# Reshaping a nanobody against a Flavobterium DUF4890 protein

The target is a DUF4890 domain-containing protein from Flavobacterium: MKNLFATLFAFCISFTAVQAQEKTADKAPQEKTMSKEEKEAAKAKKEADLQEAFKVAGLTAEEQQLVRKSAAARSAFSRKLKEDTSLSDEERKAKDREFVISENDNLKEKLGDEKFKAFKGAQKAQKAQKEAAQPK

The starting binder is a nanobody: EVQLVESGGGVVQPGGSLRLSCAASGFTFSDSNMSWVRQAPGKGPEWVSSIINFRIYTMYADSVKGRFTISRDNSKNTLYLQMNSLRPEDTALYYCAKDNDDDDGWDRSSQGTLVTVSS

The predicted pose of the binder on its target:
Amino acid sequence: MKNLFATLFAFCISFTAVQAQEKTADKAPQEKTMSKEEKEAAKAKKEADLQEAFKVAGLTAEEQQLVRKSAAARSAFSRKLKEDTSLSDEERKAKDREFVISENDNLKEKLGDEKFKAFKGAQKAQKAQKEAAQPK
Amino acid sequence: EVQLVESGGGVVQPGGSLRLSCAASGFTFSDSNMSWVRQAPGKGPEWVSSIINFRIYTMYADSVKGRFTISRDNSKNTLYLQMNSLRPEDTALYYCAKDNDDDDGWDRSSQGTLVTVSS
Repeated sequence: MKNLFATLFAFCISFTAVQAQEKTADKAPQEKTMSKEEKEAAKAKKEADLQEAFKVAGLTAEEQQLVRKSAAARSAFSRKLKEDTSLSDEERKAKDREFVISENDNLKEKLGDEKFKAFKGAQKAQKAQKEAAQPK
Repeated sequence: EVQLVESGGGVVQPGGSLRLSCAASGFTFSDSNMSWVRQAPGKGPEWVSSIINFRIYTMYADSVKGRFTISRDNSKNTLYLQMNSLRPEDTALYYCAKDNDDDDGWDRSSQGTLVTVSS
């Protein structure tokens, strides 16, 4: 949750190659400081939503592990890209997108079209429900 | 091209019922996850319900759970929303939507069908 700000503003660097780089003002940290109890509740809800999406798609335990493994790989790759100071923000975004597409294609192959669409559909519905409850 | 045409809206008293229909064409209906979205005057879009094509699994917003039922008839390329125990806060323009295969968005009609719940 706290890392959502960095993605929106990473591109300021790409058009000011000879200028000092800055994070723009629209990255303001909101009043998002969360208590320990709120952090635990958010983690529990994230896990509950994931379990529901697994159930909706009828994923076996093995298939669930493939999804979790893919999510971990995406997170690790994103961190690797951020640590590579030789990449522009545009290069980093392009490489990240290519990796995500590749991981989704692999999951689609492993799960089959129907299960993959059901899993993604459930997650999309969960995202829409959260956004409707939190006007931003 | 994707075409979604909603019907069945109208004016109804609180506690009443309506059944919305959505005629679909231009895509393989039986392969698609479908949703209902509503927009009240002066508010942003609000997700109402989804039906997942695989295993015919249904999901509902908390505000409508137990009162609304989403269903589909693949032989007629038609999505339905049965709305019971209607409340004034259910007043909105209702749209059906197809999951967009390319991203997290939905393809939906521009017209919708208006539901007004008032005495």

The site is helical, with small target residues such as Val56, Ala118, Gly121 and Ala125 lying near Lys117, Lys124 and Lys127. Binder residues including Trp47, Ile52, Tyr57 and Met59 cover the small ones, while the third binding loop, CDR3, meets the latter two lysines.

Numbering is sequential along each chain, without an antibody scheme. Each step modifies the template, meaning the best design so far. All structures and effects here are computed predictions, untested by experiment.

## Asparagine in place of Ile52, serine in place of Arg55

What do two small polar residues do in the second binding loop, CDR2?

The design ranks far worse, has no reliable pose and is dropped. Binder Ile52 rests on target Val56, Ala118 and Gly121, whereas Arg55 only grazes the target, so a polar amide on that nonpolar patch is the likelier problem.

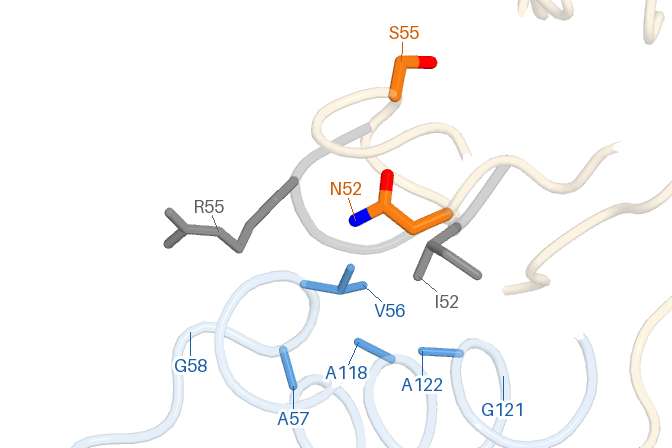
Asn52 and Ser55 replace Ile52 and Arg55 near target Val56 and Ala118, with old side chains gray, new ones orange and target residues blue. Throughout, dashed lines are the polar contacts of just the one model drawn; only those that persist from model to model count as bonds in the text.

## Threonine in place of Arg55, proline in place of Gly105

How does a shorter side chain fare alongside a stiffer CDR3?

The ranking hardly moves, and the template stays. Binder Thr55 hydrogen-bonds to the backbone of target Val56, but proline loses glycine's backbone bond to target Lys124. In the shifted pose, that lysine also trades a bond to binder Asp103 for a salt bridge to Asp99. Gains and losses may cancel.

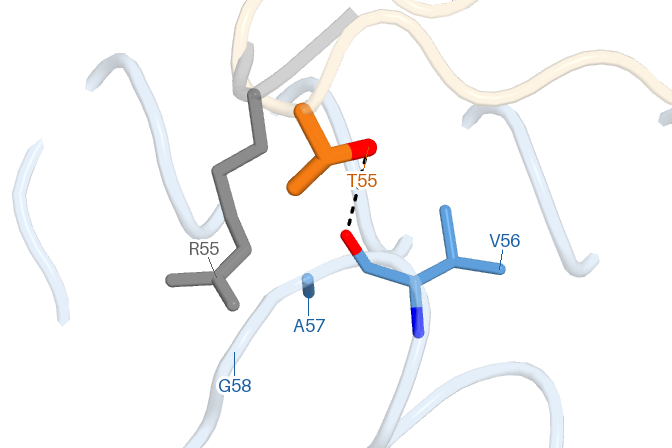
Threonine replaces Arg55 beside target Val56, Ala57 and Gly58.

## Leucine in place of Arg55, tryptophan in place of Tyr57, tyrosine in place of Asp99

What comes of adding hydrophobic and aromatic surface?

Binding is predicted to weaken greatly, so nothing is kept. Tryptophan lacks the hydroxyl with which binder Tyr57 probably bonds to target Glu52, and Tyr99 might crowd target Gly121. Without a dependable pose, the cause remains uncertain.

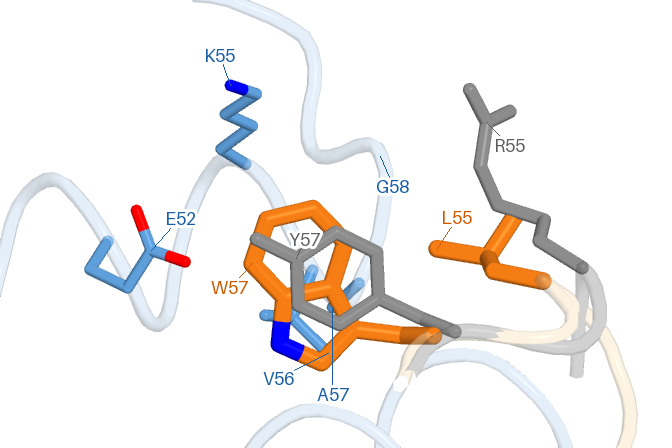
Trp57 and Leu55 replace Tyr57 and Arg55 near target Glu52 and Val56, with the variant laid onto the earlier pose.

## Isoleucine in place of Asn53, glycine in place of Phe54, tyrosine in place of Asp102

What if CDR2 gives up a ring and CDR3 acquires one?

This design ranks better and becomes the template. Binder Ile53 packs against target Lys117, while Tyr102 lies against target Asn104 and Asp105 and hydrogen-bonds to Asp105 and Lys108. Neither predecessor has a steady contact. These gains apparently outweigh losing the phenylalanine's packing against target Ala57, Glu114 and Ala118.

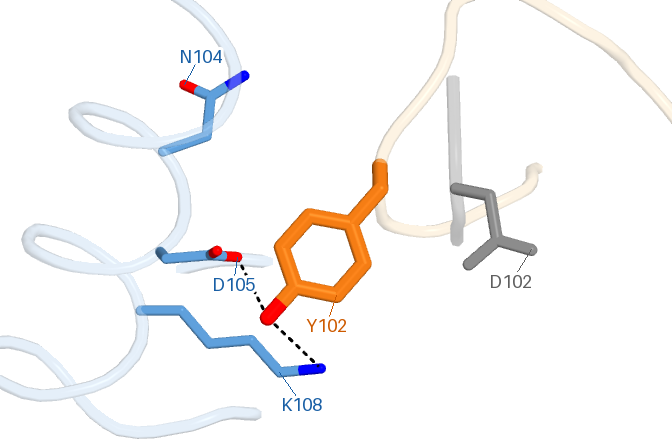
Tyrosine replaces Asp102 near target Asn104, Asp105 and Lys108, with the old binder laid onto the new pose.

## Asparagine in place of Ile53, aspartate in place of Tyr102

How does binder Gly54 fare without its two companion substitutions?

The modelled interface deteriorates sharply, and the template stands. The pose moves, binder Asn53 meets target Ala118 instead of Lys117, and Asp102 finds no lasting partner. The previous gain therefore seems to depend on Ile53, Tyr102 or both.

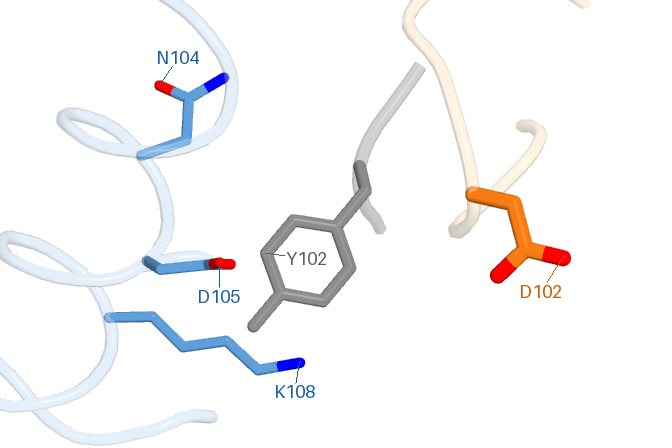
Aspartate replaces Tyr102 near target Asn104, Asp105 and Lys108.

## Leucine in place of Asn33, glutamine in place of Asp101

What follows when one position loses polarity and another loses charge?

The variant ranks much worse and is discarded, with no convincing pose. In the template, binder Asn33 hydrogen-bonds to the backbone of target Lys117, and Asp101 forms a salt bridge with target Lys108. Neither replacement can reproduce its predecessor's interaction, which may explain the decline.

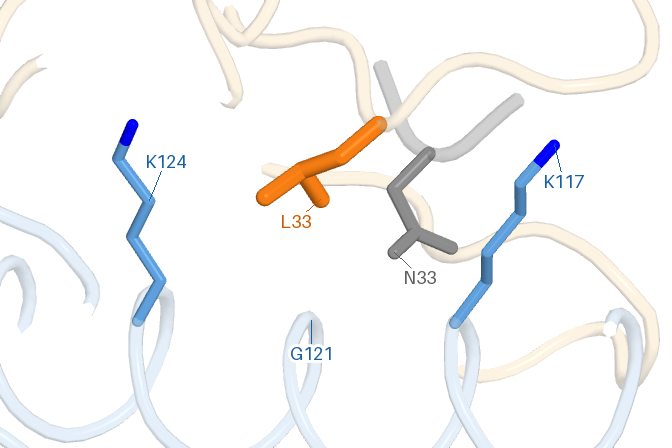
Leucine replaces Asn33 near target Lys117, Gly121 and Lys124.

## Asparagine in place of Ser50, arginine in place of Ile53

How do larger polar side chains behave around CDR2?

Predicted binding weakens severely, leaving the template unchanged. Binder Ile53 lies against target Lys117, where arginine could meet charge repulsion, and Ser50 skims target Ala125, where room may be limited. No trustworthy pose emerges to distinguish these ideas.

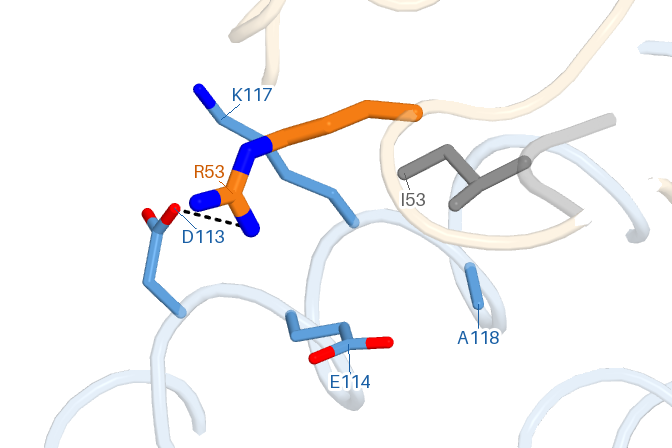
Arginine replaces Ile53 near target Glu114, Lys117 and Ala118.

## Glutamate in place of Asp101, phenylalanine in place of Trp106

Do two conservative substitutions make a difference?

The modelled interface improves, and both are carried forward. Binder Phe106 keeps tryptophan's contact with target Lys124 and adds Ala128. Binder Glu101 stays against target Lys117 but loses the salt bridge to Lys108, while binder Asp103 gains one to target Lys124. The smaller ring may let the loop settle, though neither substitution is isolated.

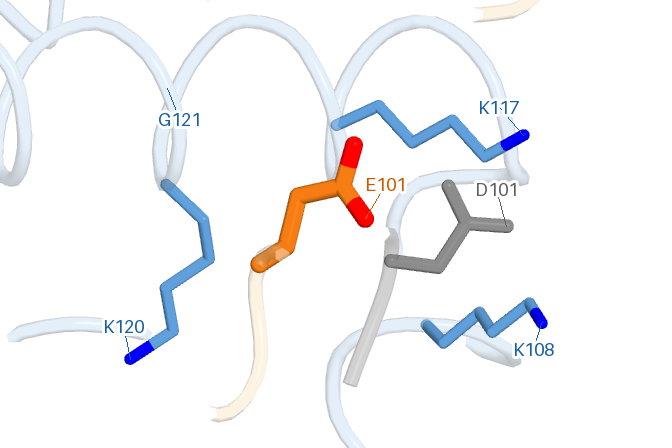
Glutamate replaces Asp101 among target Lys108, Lys117 and Lys120.

## Leucine in place of Asp31, threonine in place of Gly105, isoleucine in place of Phe106

What is the effect of three branched side chains?

They rank far worse and are set aside. As the pose shifts, all three positions lose steady contact: the backbone bonds from binder Asp31 and Gly105 to target Lys117 and Lys124 disappear, as does the ring's packing. Branching close to the backbone may distort CDR3.

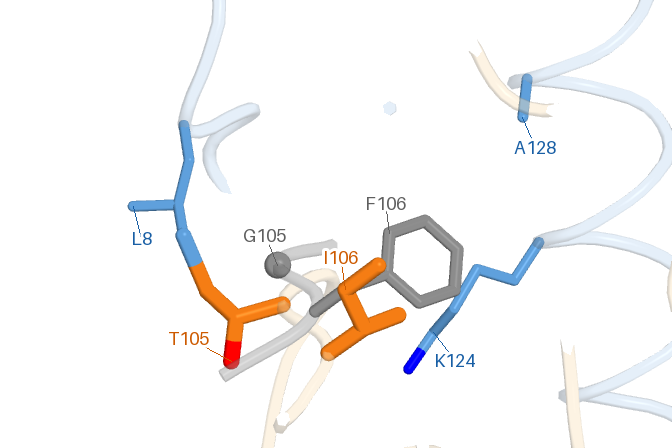
Ile106 and Thr105 replace Phe106 and Gly105 near target Lys124 and Ala128.

## Histidine in place of Ile53, threonine in place of Tyr102

How does the site respond to a polar ring in CDR2 and a small alcohol in CDR3?

Binding is predicted to weaken, so the template holds. In a shifted pose, binder His53 merely brushes target Ala118, giving up isoleucine's packing against Glu114 and Lys117. Binder Thr102 meets target Phe116 but seems too short to keep tyrosine's bond to target Asp105.

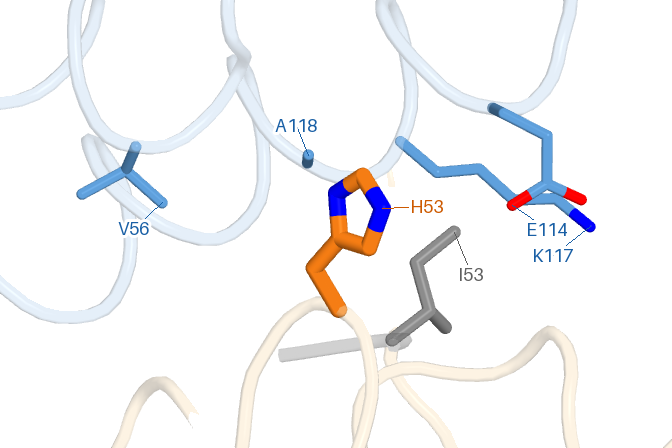
Histidine replaces Ile53 near target Glu114, Lys117 and Ala118.

## Proline in place of Ile52, phenylalanine in place of Tyr102, tyrosine in place of Phe106

What happens when proline enters CDR2 and a hydroxyl switches rings?

The result ranks much worse, cannot be placed reliably and is dropped. Proline may disturb packing over target Ala118 and Gly121, phenylalanine lacks a hydroxyl for target Asp105, and tyrosine adds one near target Ala128. Any of these could contribute.

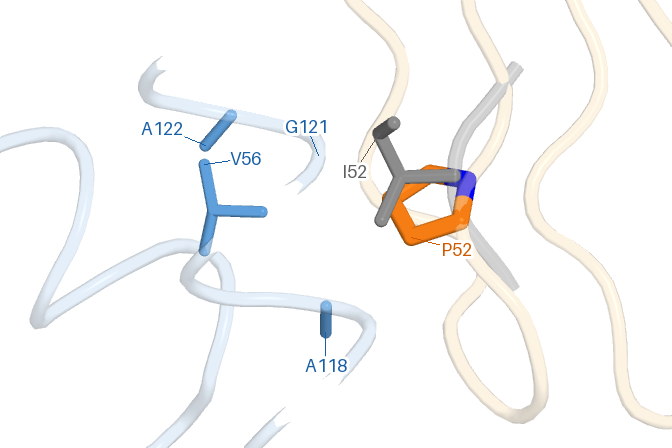
Proline replaces Ile52 beside target Val56, Ala118 and Gly121.

## Tryptophan in place of Ile52, serine in place of Asp104

What results from more bulk in CDR2 and less charge in CDR3?

Expected binding is far weaker, and neither substitution is kept. The pose is uncertain, but tryptophan may be too large to fit against target Ala118 and Gly121, and serine cannot retain aspartate's salt bridge to target Lys127.

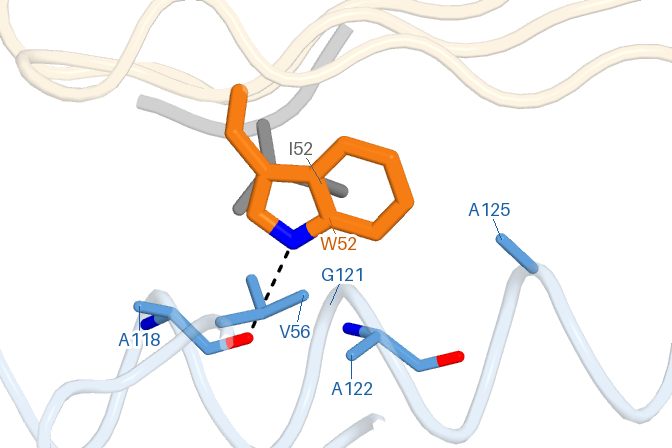
Tryptophan replaces Ile52 near target Val56, Gly121 and Ala125.

## Isoleucine in place of Met59, threonine in place of Asp103

How does branching play out at these two positions?

The pair ranks better, giving a new template. Binder Ile59 covers target Ala125, Gln126 and Gln129 as methionine does, and Thr103 keeps the backbone bond to target Lys124 without the salt bridge. The benefit may be indirect: binder Ile52 now reaches target Ala122, and the backbones of binder Arg55 and target Val56 share a hydrogen bond.

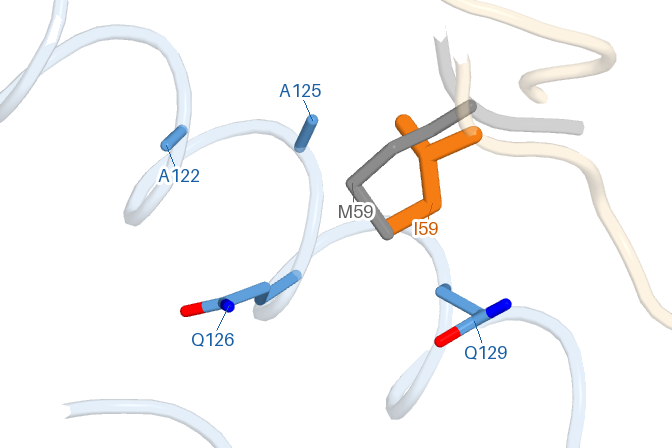
Isoleucine replaces Met59 beside target Ala125, Gln126 and Gln129.

## Methionine in place of Ile59, glutamate in place of Asp107

Does restoring methionine while lengthening an acid matter?

Predicted binding is about the same, and the template remains. Binder Met59 still covers target Ala125 and Gln126, though not Gln129, and neither acid at 107 makes steady contact. This hints that Thr103 matters more than Ile59 in the preceding step, although a new salt bridge from binder Asp99 to target Lys124 could mask a loss.

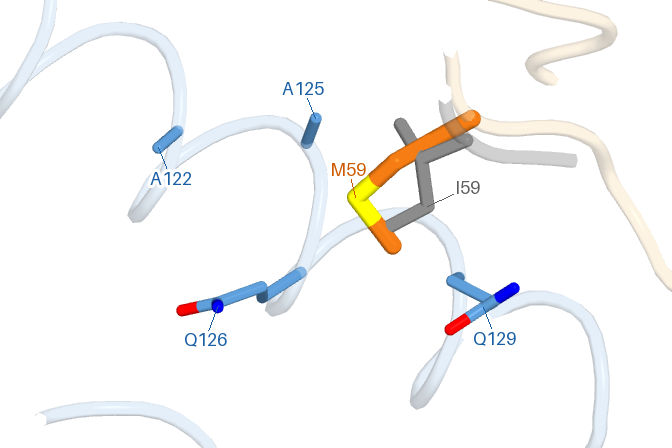
Methionine replaces Ile59 beside target Ala125, Gln126 and Gln129.

## Serine in place of Arg55, asparagine in place of Ile56

What if two CDR2 neighbours become small and polar?

The modelled interface improves, and both join the template. Binder Ser55 retains a hydrogen bond to the backbone of target Val56, while Asn56, like isoleucine, has no steady contact. Farther away, binder Asp99 gains a salt bridge to target Lys124, and Glu101 reaches target Phe116. The local contacts alone do not explain the gain.

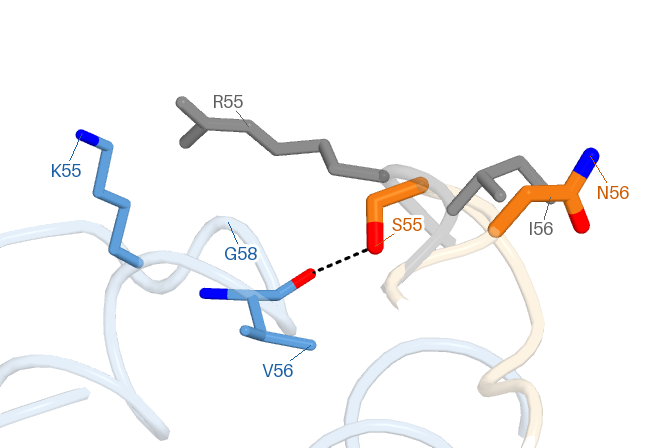
Ser55 and Asn56 replace Arg55 and Ile56 near target Lys55, Val56 and Gly58.

## Threonine in place of Ile52, glycine in place of Asn100

What does trimming a side chain in each loop do?

It is predicted to weaken binding greatly, and the variant is discarded. Binder Thr52 only skims target Val56, Ala118, Gly121 and Ala122, which isoleucine covers. Binder Gly100 loses a backbone bond to target Lys124, perhaps through added flexibility. New salt bridges from binder Glu101 to target Lys108 and Lys117 evidently fail to compensate.

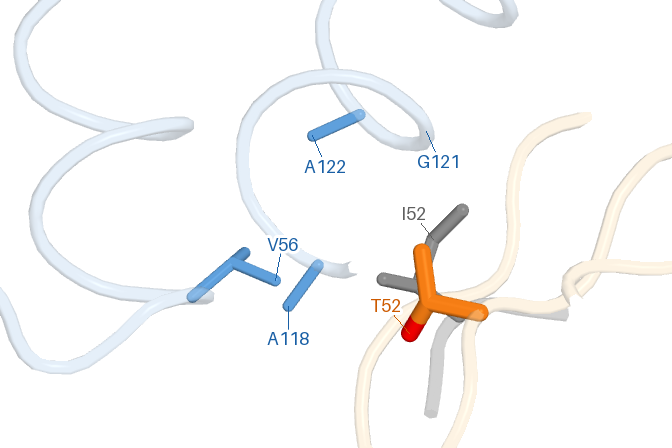
Threonine replaces Ile52 beside target Val56, Ala118, Gly121 and Ala122.

## Asparagine in place of Ile53, aspartate in place of Glu101

How do two starting residues perform in the present template?

They rank far worse and are not restored. Binder Asn53 just grazes target Ala118, whereas isoleucine lies against Glu114, Lys117 and Ala118. Binder Asp101 regains the salt bridge to target Lys108 but loses Phe116 and Lys120. Packing again appears to count for more than an added charge pair.

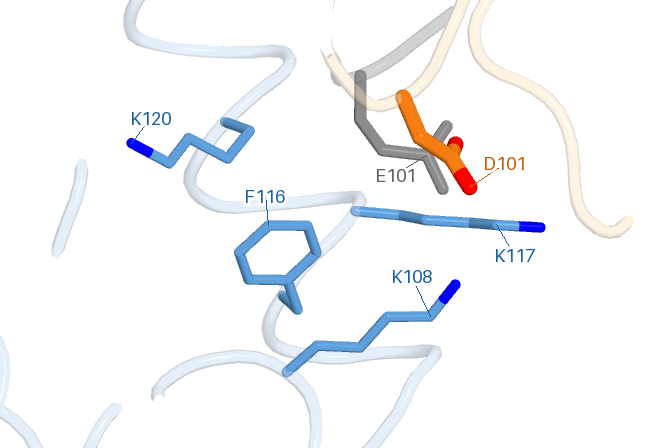
Aspartate replaces Glu101 among target Lys108, Phe116, Lys117 and Lys120.

## Phenylalanine in place of Ser50, aspartate in place of Glu101, isoleucine in place of Tyr102

What do two hydrophobic substitutions bring alongside a shorter acid?

The modelled interface deteriorates markedly, so the template stands. Binder Phe50 turns serine's glancing contact into packing against target Lys124, Ala125 and Ala128, but may wedge the partners into their shifted pose. Binder Asp101 loses target Lys120 while pairing with Lys108, and Ile102 exchanges tyrosine's bond to target Asp105 for a backbone bond to Asn104. Hydrogen bonds from binder Ser55 and Thr103 also vanish.

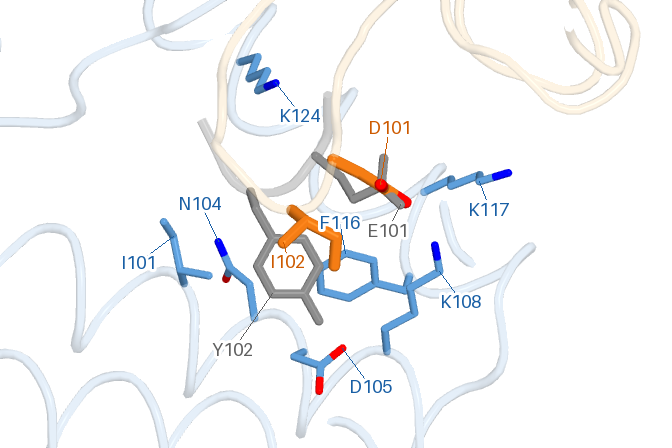
Ile102 and Asp101 replace Tyr102 and Glu101 near target Asn104, Asp105 and Lys108, with the old binder laid onto the new pose.

## The resulting design

The best design is the template that acquires Ser55 and Asn56: EVQLVESGGGVVQPGGSLRLSCAASGFTFSDSNMSWVRQAPGKGPEWVSSIIIGSNYTIYADSVKGRFTISRDNSKNTLYLQMNSLRPEDTALYYCAKDNEYTDGFDRSSQGTLVTVSS

It also carries Ile53, Gly54, Ile59, Glu101, Tyr102, Thr103 and Phe106. It ranks far better than the start, with a confidently predicted interface.

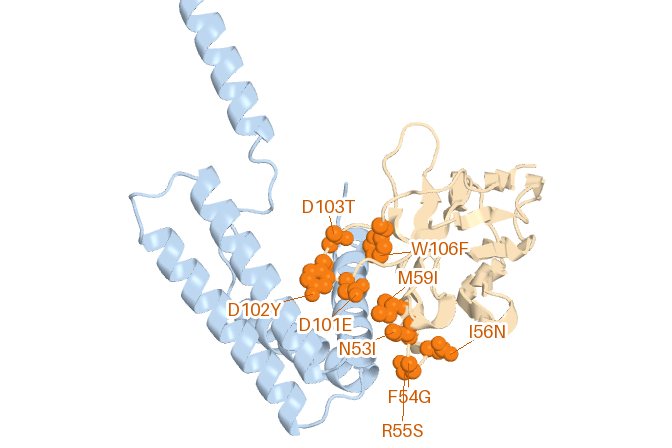
The final complex shows the target in pale blue, the binder in pale orange and side chains differing from the start as orange spheres.

## What this target wants from a binder

The predictions favor medium-sized aliphatic residues in CDR2: binder Ile52 over target Val56, Ala118, Gly121 and Ala122, and Ile53 against target Glu114 and Lys117. Binder Trp47, Tyr57 and isoleucine or methionine at 59 extend this cover, while 55 accepts a small hydroxyl side chain.

In CDR3, they favor glutamate at 101 along target Phe116, Lys117 and Lys120, tyrosine at 102 bonding to target Asp105, and phenylalanine at 106 against target Lys124 and Ala128. Binder Asp99 and the backbone at 100, 103 and 105 hold target Lys124, while binder Asn33 and Asp104 engage target Lys117 and Lys127.

Because substitutions come in groups, individual preferences remain inferences. The predictions argue against polar residues, proline or great bulk at binder position 52, polar or charged residues at 53, larger residues at 50, losing Tyr102, and giving up close packing for extra salt bridges.